Engineer: Which surface of the target, 6-pyruvoyl tetrahydrobiopterin synthase, does this 80-residue minibinder cover?

Target: MSLPIVYITRKESFSACHRLHSKTLSDAENQEIFGKCNHINGHGHNYTVEVVLKGPVDPVTGMVMNLVVLKQHMKECIMDVMDHKNIDLDVPYFKDKVSTAENIAIFIWKQLEEKLSKGLLYEIKLHETDKNIVSYKGE

Starting binder: GSEEEELEEAFERELERLEDEHFEIMDEAFEKGKVDRKKVRELLDRLRALYEAVKAAGISEELEKHVYGAIKFVKKSFKV

Here is the predicted structure of the unmutated complex.
């Protein structure tokens, strides 16, 4: 008999500022595409990140994963890295990538994937605003 | 217990509100071409008051660090 598969989610919030700017585009192209989000001093969001794990329930512990351990992974991979930071200036991954919500979600996936058992990470859902939500499933 | 959890949640809501205000001040500064230094000072005063309240309550070192981090972030954003 196979073990039941359950999805668990942990949410965290972090505060960061960024500038949407592509080094491969002209200043005029950047301004046209990104508008006010291209302004040199940047702008900020209070992000909410949802980390979704999918896996079997351990019959001894009753857990997919220990949520205290997941909290620590999220602290190391997300909070310590991006909270109260300028994403473009303070996070090396973003020196040559546009800091869109899509790319931030991908970055978070990559960071957590190194900490978690293979196949456990199911989805990163990143809320840039109440209305702008990005989902990445490692595809 | 329960009372500490409610107090921590109240502190977290206030921190979130002040972090929103931080970014509103940044947006206004961009649109108007200058920083409203009075609003920045008032924001910092409110954050420092929150920091002292969280510290005095003694219920969460993690939250205390987050509020302190928010103060540093505001100061960095506005070079104060």
């Amino acid at each position: 008999m196979s073990l039941p598969i359950v999805y668990i989610t942990r949410k965290e919030s972090f505060s960061a500022c960024h500038r949407l700017h592509s080094k491969t585009l002209s200043d005029a192209e950047n301004q046209e595409i990104f508008g006010k989000c291209n302004h040199i001093n940047g702008h900020g969001h209070n992000y909410t990140v949802e980390v979704v794990l999918k896996g079997p329930v351990d019959p001894v512990t009753g857990m997919v994963m220990n949520l205290v351990v997941l909290k620590q992974h999220m602290k190391e991979c997300i909070m310590d890295v991006m909270d109260h930071k300028n994403i473009d200036l303070d996070v090396p991954y973003f020196k040559d990538k546009v800091s869109t919500a899509e790319n931030i979600a991908i970055f978070i996936w990559k960071q957590l994937e190194e900490k978690l058992s293979k196949g456990l990470l199911y989805e990163i859902k990143l809320h840039e605003t109440d209305k702008n939500i990005v989902s990445y499933k490692g595809e | 217990g329960s009372e500490e959890e409610e107090l921590e949640e109240a502190f977290e809501r206030e921190l979130e509100r002040l972090e929103d205000e931080h970014f509103e001040i940044m947006d206004e500064a961009f649109e108007k071409g200058k920083v409203d230094r009075k609003k920045v000072r008032e924001l910092l005063d409110r954050l420092r008051a929150l920091y002292e309240a969280v510290k005095a309550a003694g219920i969460s070192e993690e939250l205390e660090k987050h509020v302190y981090g928010a103060i540093k972030f505001v100061k960095k954003s506005f070079k104060v």

Analyst: The binder's first and third helices cover target strands around S15 and N46, neighboring loops bearing H39 and H84, and helical residues K36, K71 and D90. Every structure and outcome here is computed, with no affinity measurements behind it.

Engineer: The opening round substitutes E16K and F30L in the binder's first helix. E16 grazes target N46, and F30 rests against target H39. What happens?

Analyst: Predicted binding is essentially unchanged, so the starting design stays. K16 makes a backbone hydrogen bond to N46 and L30 still meets H39, suggesting that contact needs no aromatic ring.

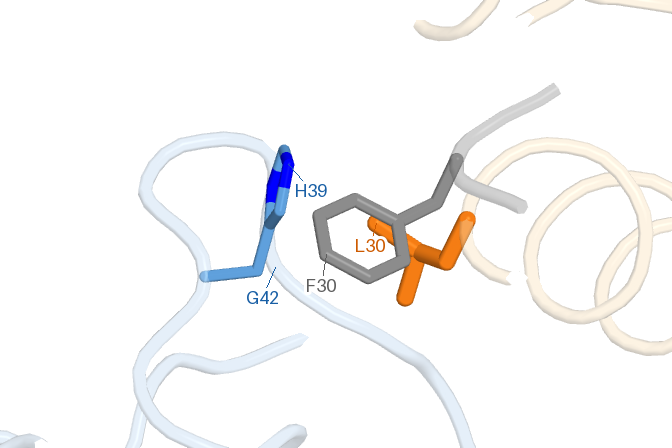
F30L beside target H39 and G42, with the old side chain gray, the new one orange and target residues blue. Dashes in these pictures mark polar contacts in a single prediction; the description keeps to bonds found in a majority of the models.

Engineer: What about F30V with F73Q? On the third helix, F73 nestles against target A16, C17, H84 and K85.

Analyst: The pair ranks worse and is dropped. No reliable binding arrangement emerges. Both substitutions remove nonpolar surface, so either could be responsible.

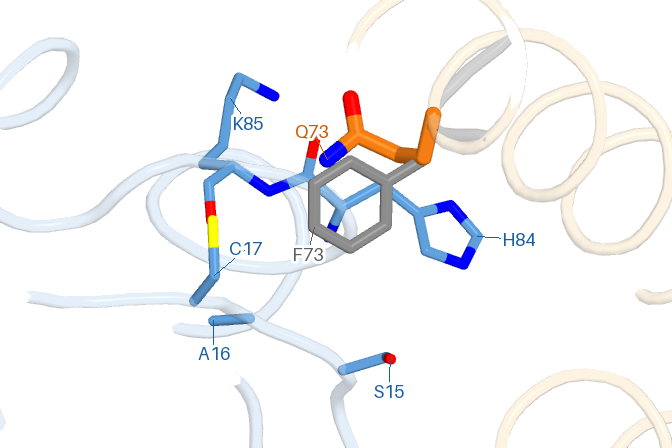
F73Q overlaid on the earlier pose, near target A16, C17 and H84.

Engineer: Next come E62W, F73S and K76H. Besides F73's patch, these involve salt bridges from E62 to target K71 and from K76 to target D90.

Analyst: This variant is inferior by the score, with no dependable pose. Losing the charge pairs and the ring together probably removes too much support.

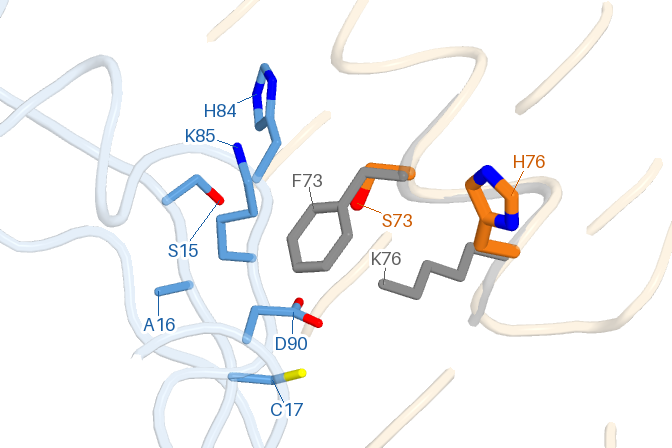
F73S and K76H overlaid on the earlier pose, near target C17, H84 and D90.

Engineer: And F30Y with H66K? F30 leans on target H39, while third-helix H66 only brushes target D83 and H84.

Analyst: It ranks better and becomes the best design so far. Y30 keeps the H39 contact, while K66 forms a salt bridge with D83 and hydrogen-bonds to the backbone of target S13. Lysine's reach and charge plausibly help, though tyrosine may contribute.

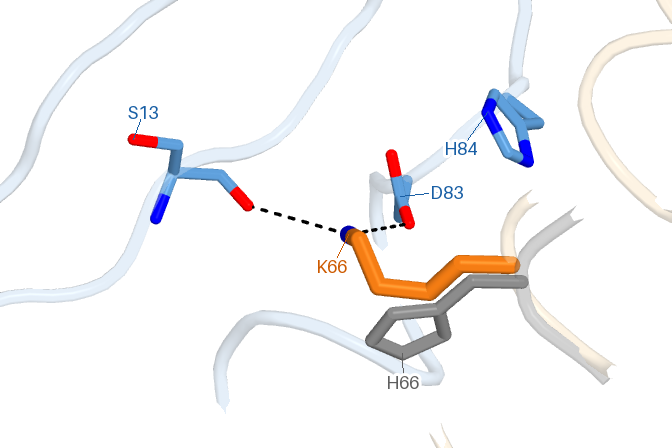
H66K with target S13, D83 and H84.

Engineer: Onto that go E16M, E19Q and K76R. E16's backbone now bonds to target N46, E19 hydrogen-bonds to target H84, and K76 pairs with target D90.

Analyst: Predicted binding is improved, and all three carry forward. M16 keeps the backbone bond and adds side-chain packing against N46. Q19 bonds to target S15 as well as H84, and R76 preserves the salt bridge. Neutral side chains may suit this largely uncharged patch, but no substitution is isolated.

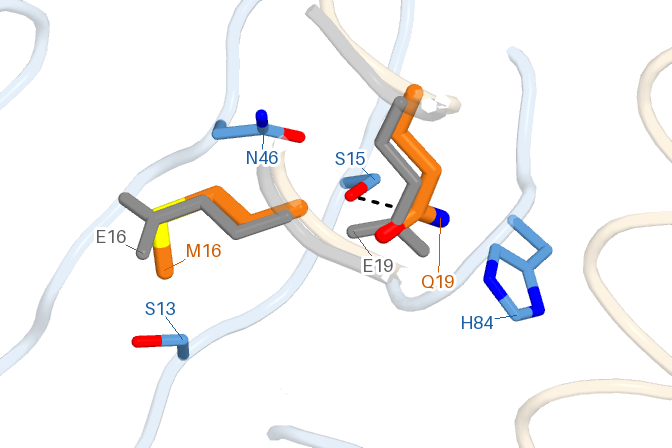
E19Q and E16M with target S13, S15, N46 and H84.

Engineer: How do E42A and A70S fare? E42, on the second helix, makes no lasting target contact. A70, on the third, sits against target H84 and bonds to it through the backbone.

Analyst: They rank about level and are not kept. A42 stays off the interface and S70 retains alanine's contacts, although binder Q19 loses its bond to target S15. Serine seems small enough to fit.

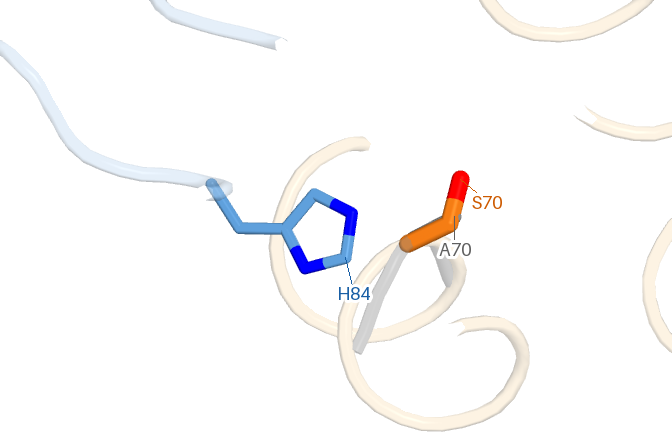
A70S beside target H84.

Engineer: Suppose A70L goes into that spot against target H84, while E62D alters the partner of target K71?

Analyst: The design ranks far worse. L70 still meets H84, but the shorter D62 loses the salt bridge, and binder M16 and Q19 lose bonds to target N46 and S15. Despite some new contacts elsewhere, short reach and added bulk may both be costly.

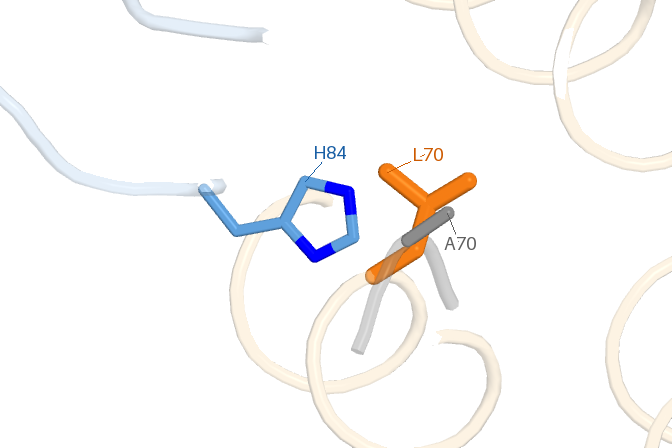
A70L beside target H84.

Engineer: Now K66G and F73L. K66 holds target S13 and D83, and F73 covers target S15, A16, C17, H84 and K85.

Analyst: Predicted binding is sharply reduced. G66 offers only a backbone bond to H84, L73 no longer reaches S15 or A16, and binder E62's salt bridge disappears. Binder Q19 and F23 gain contacts, which apparently cannot compensate for the trimmed side chains.

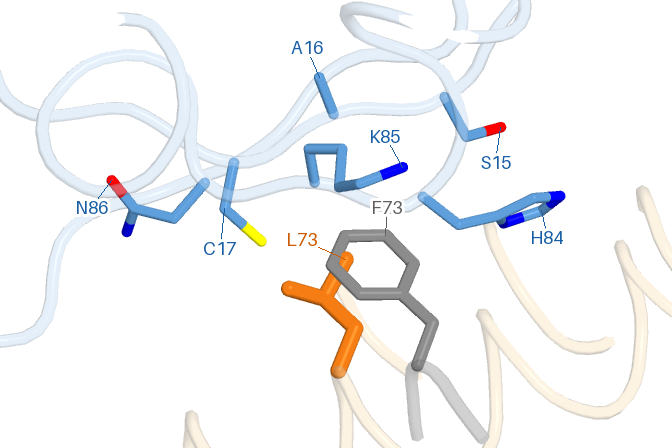
F73L with target S15, A16, C17, H84 and K85.

Engineer: What of A70F with F73W, where both original residues lie against target H84?

Analyst: That combination is far inferior by the score and cannot be placed with confidence. Enlarging side chains one helical turn apart may crowd the H84 loop.

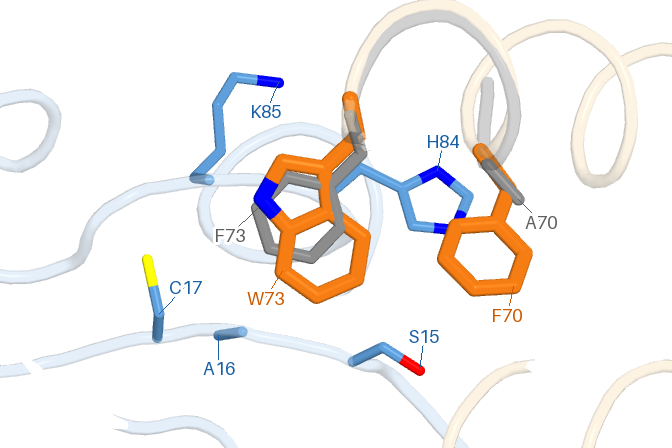
F73W and A70F overlaid on the earlier pose, near target C17, H84 and K85.

Engineer: The first helix takes F23L and D27P. F23 lies over target S15, G44 and H45, and D27 skims target H43.

Analyst: This ranks much worse. L23 keeps G44 and H45 but trades S15 for target N46, while P27 has no stable contact. Binder M16 and Q19 also lose hydrogen bonds. Proline may distort the helix, so leucine's share of the cost is unclear.

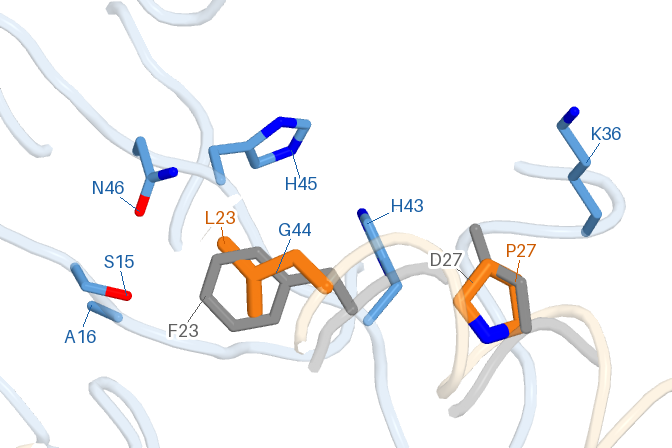
F23L and D27P with target S15, H43, G44, H45 and N46.

Engineer: And F23D with D27N, at the same positions facing target S15 and H43 through H45?

Analyst: Predicted binding is greatly reduced, and the binder's placement becomes uncertain. Burying a charge where the ring lay is the likelier cause, since asparagine closely resembles aspartate in shape.

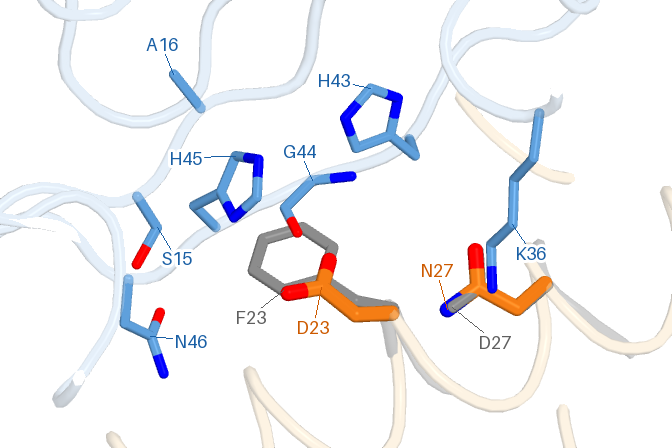
F23D and D27N overlaid on the earlier pose, near target S15, H43, G44 and H45.

Engineer: Another round combines E42A, R46K and A70S. Binder E42 and R46 are off the interface, while A70 adjoins target H84.

Analyst: The ranking hardly moves, and the best design so far stands. A42 and K46 remain uninvolved. S70 keeps the backbone bond but not the packing, and binder Q19 again loses its bond to target S15. These second-helix positions appear to matter little.

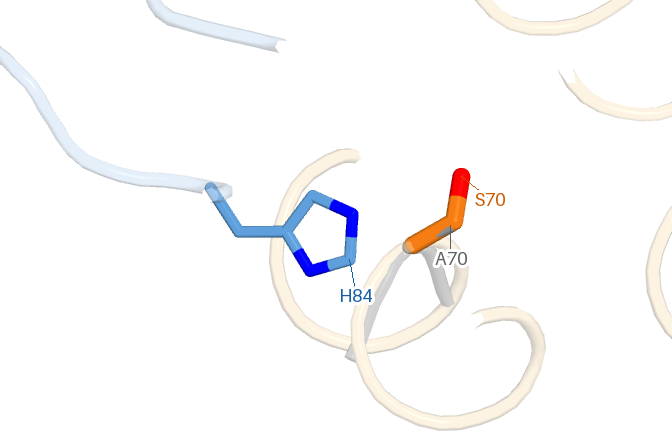
A70S next to target H84.

Engineer: What follows from A70L with R76E, given A70's contact with target H84 and R76's bridge to target D90?

Analyst: It is markedly inferior by the score, with no trustworthy pose. Glutamate would be expected to repel D90, and leucine may again be too bulky.

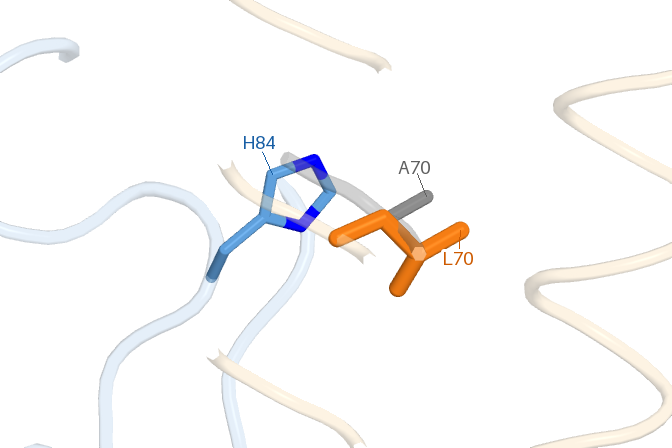
A70L next to target H84.

Engineer: Then E62Y and F73R, replacing the partner of target K71 and the ring between target C17 and H84?

Analyst: They rank far worse, and no convincing complex forms. Tyrosine cannot make the salt bridge, and arginine would bring positive charge near target K85. Either might explain it.

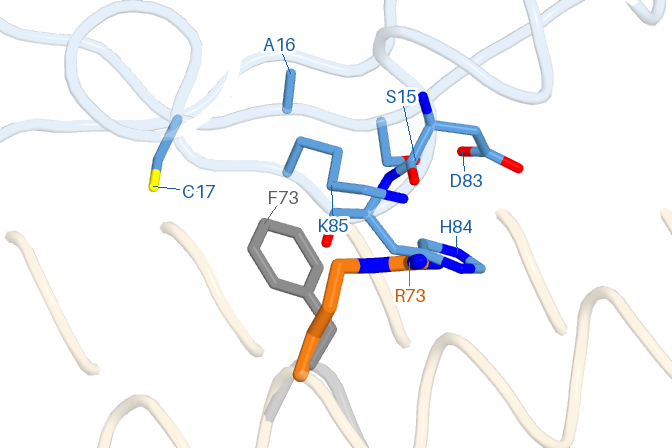
F73R overlaid on the earlier pose, near target C17, H84 and K85.

Engineer: How about D20I and F23W? D20 hydrogen-bonds to target N46, and F23 covers target S15, G44 and H45.

Analyst: Predicted binding is strongly reduced. W23 spreads onto target A16 and C17 and bonds to N46, but I20 merely grazes N46, and the backbone bonds from binder M16 and A70 vanish. The larger ring may displace the helices, or D20's bond may be missed. Wider contact need not mean a better fit.

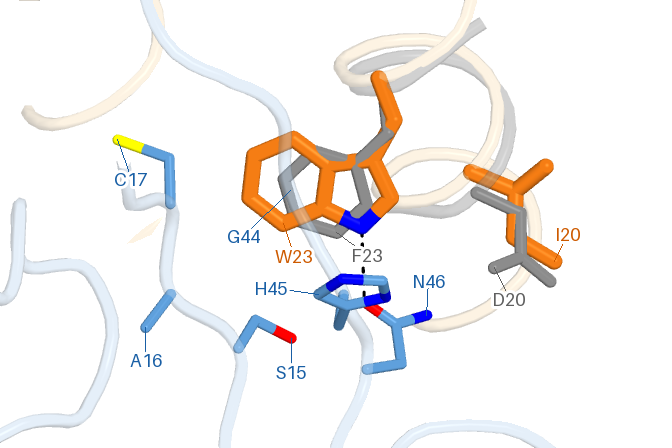
F23W and D20I with target S15, A16, C17, G44, H45 and N46.

Engineer: Consider R41Q, A70S and S77I. Of the old residues, only A70 consistently touches the target, at H84.

Analyst: The set ranks worse. S70 holds H84, Q41 stays clear, I77 just brushes target C17, and binder Q19's bond to target S15 goes. That bond also went in level-ranking rounds, so the contacts don't explain the decline.

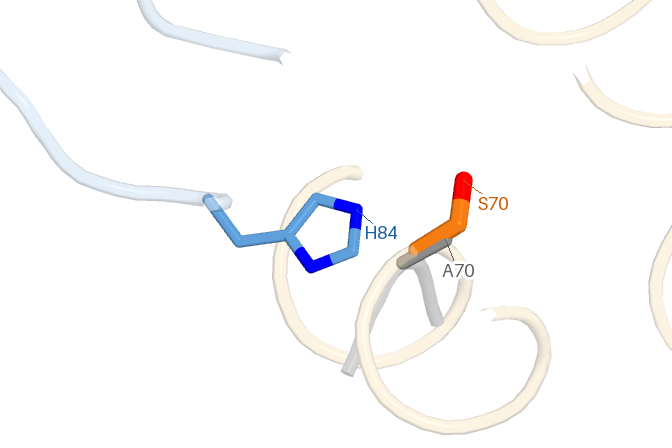
A70S with target H84.

Engineer: What happens with Q19G, D27G and F73E? Q19 bonds to target S15 and H84, D27 skims target H43, and F73 fills its patch by target C17.

Analyst: The result is far inferior by the score, without a credible pose. Glycines probably loosen the first helix, while glutamate puts charge on a surface that seems to favor a nonpolar ring.

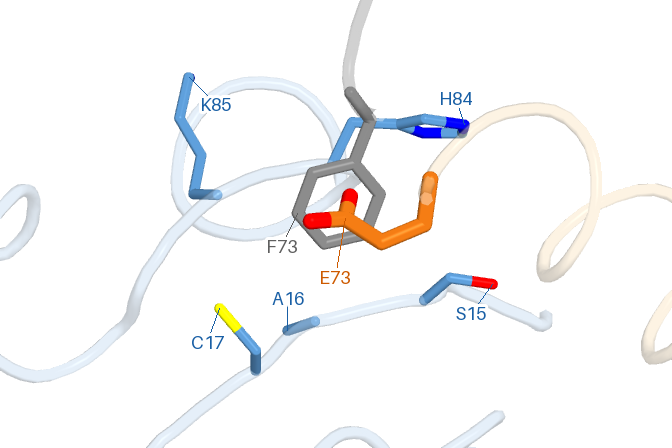
F73E with target S15, A16, C17, H84 and K85.

Engineer: And L15N with A70S? L15, on the first helix, has no persistent target contact, and A70 sits against target H84.

Analyst: Predicted binding is improved, and both are kept. S70 hydrogen-bonds to H84, while N15 stays off the target. Binder M16 gains packing against target S13 and F14, and binder F23 against target C17, though Q19's bond to target S15 is lost. A70S brought no gain with other partners, so N15 may help the first helix settle, alone or together with serine.

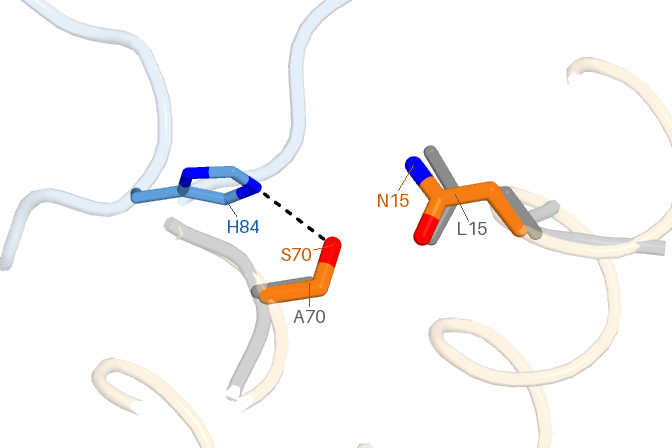
A70S and L15N, with target H84 drawn.

Engineer: Which design is best overall?

Analyst: That one, carrying L15N, E16M, E19Q, F30Y, H66K, A70S and K76R. It ranks far better than the start, with a confidently predicted interface.

Final binder: GSEEEELEEAFERENMRLQDEHFEIMDEAYEKGKVDRKKVRELLDRLRALYEAVKAAGISEELEKKVYGSIKFVKRSFKV

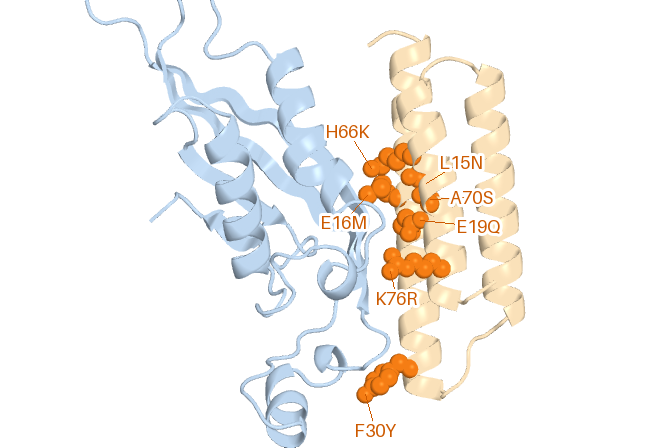
The final complex, with the target pale blue, the binder pale orange and side chains differing from the start as orange spheres.

Engineer: So what does this target want from a binder?

Analyst: The predictions favor phenylalanine at binder positions 23 and 73, over the target's S15 to C17 stretch and its H45 and H84. Beside them, binder M16 and Y30 add packing at target F14 and H39, and binder Q19 rests against target S15. Binder D20 and D27 hydrogen-bond to target N46 and H43, and a small residue at 70, serine in the best design, bonds to target H84. Long charged side chains complete the interface, with binder E62, K66 and R76 pairing with target K71, D83 and D90.

They disfavor replacing either phenylalanine, adding bulk at 70, shortening or reversing those charged side chains, and putting proline or glycine into the contacting helices. Because the substitutions come in groups, these preferences remain inferences.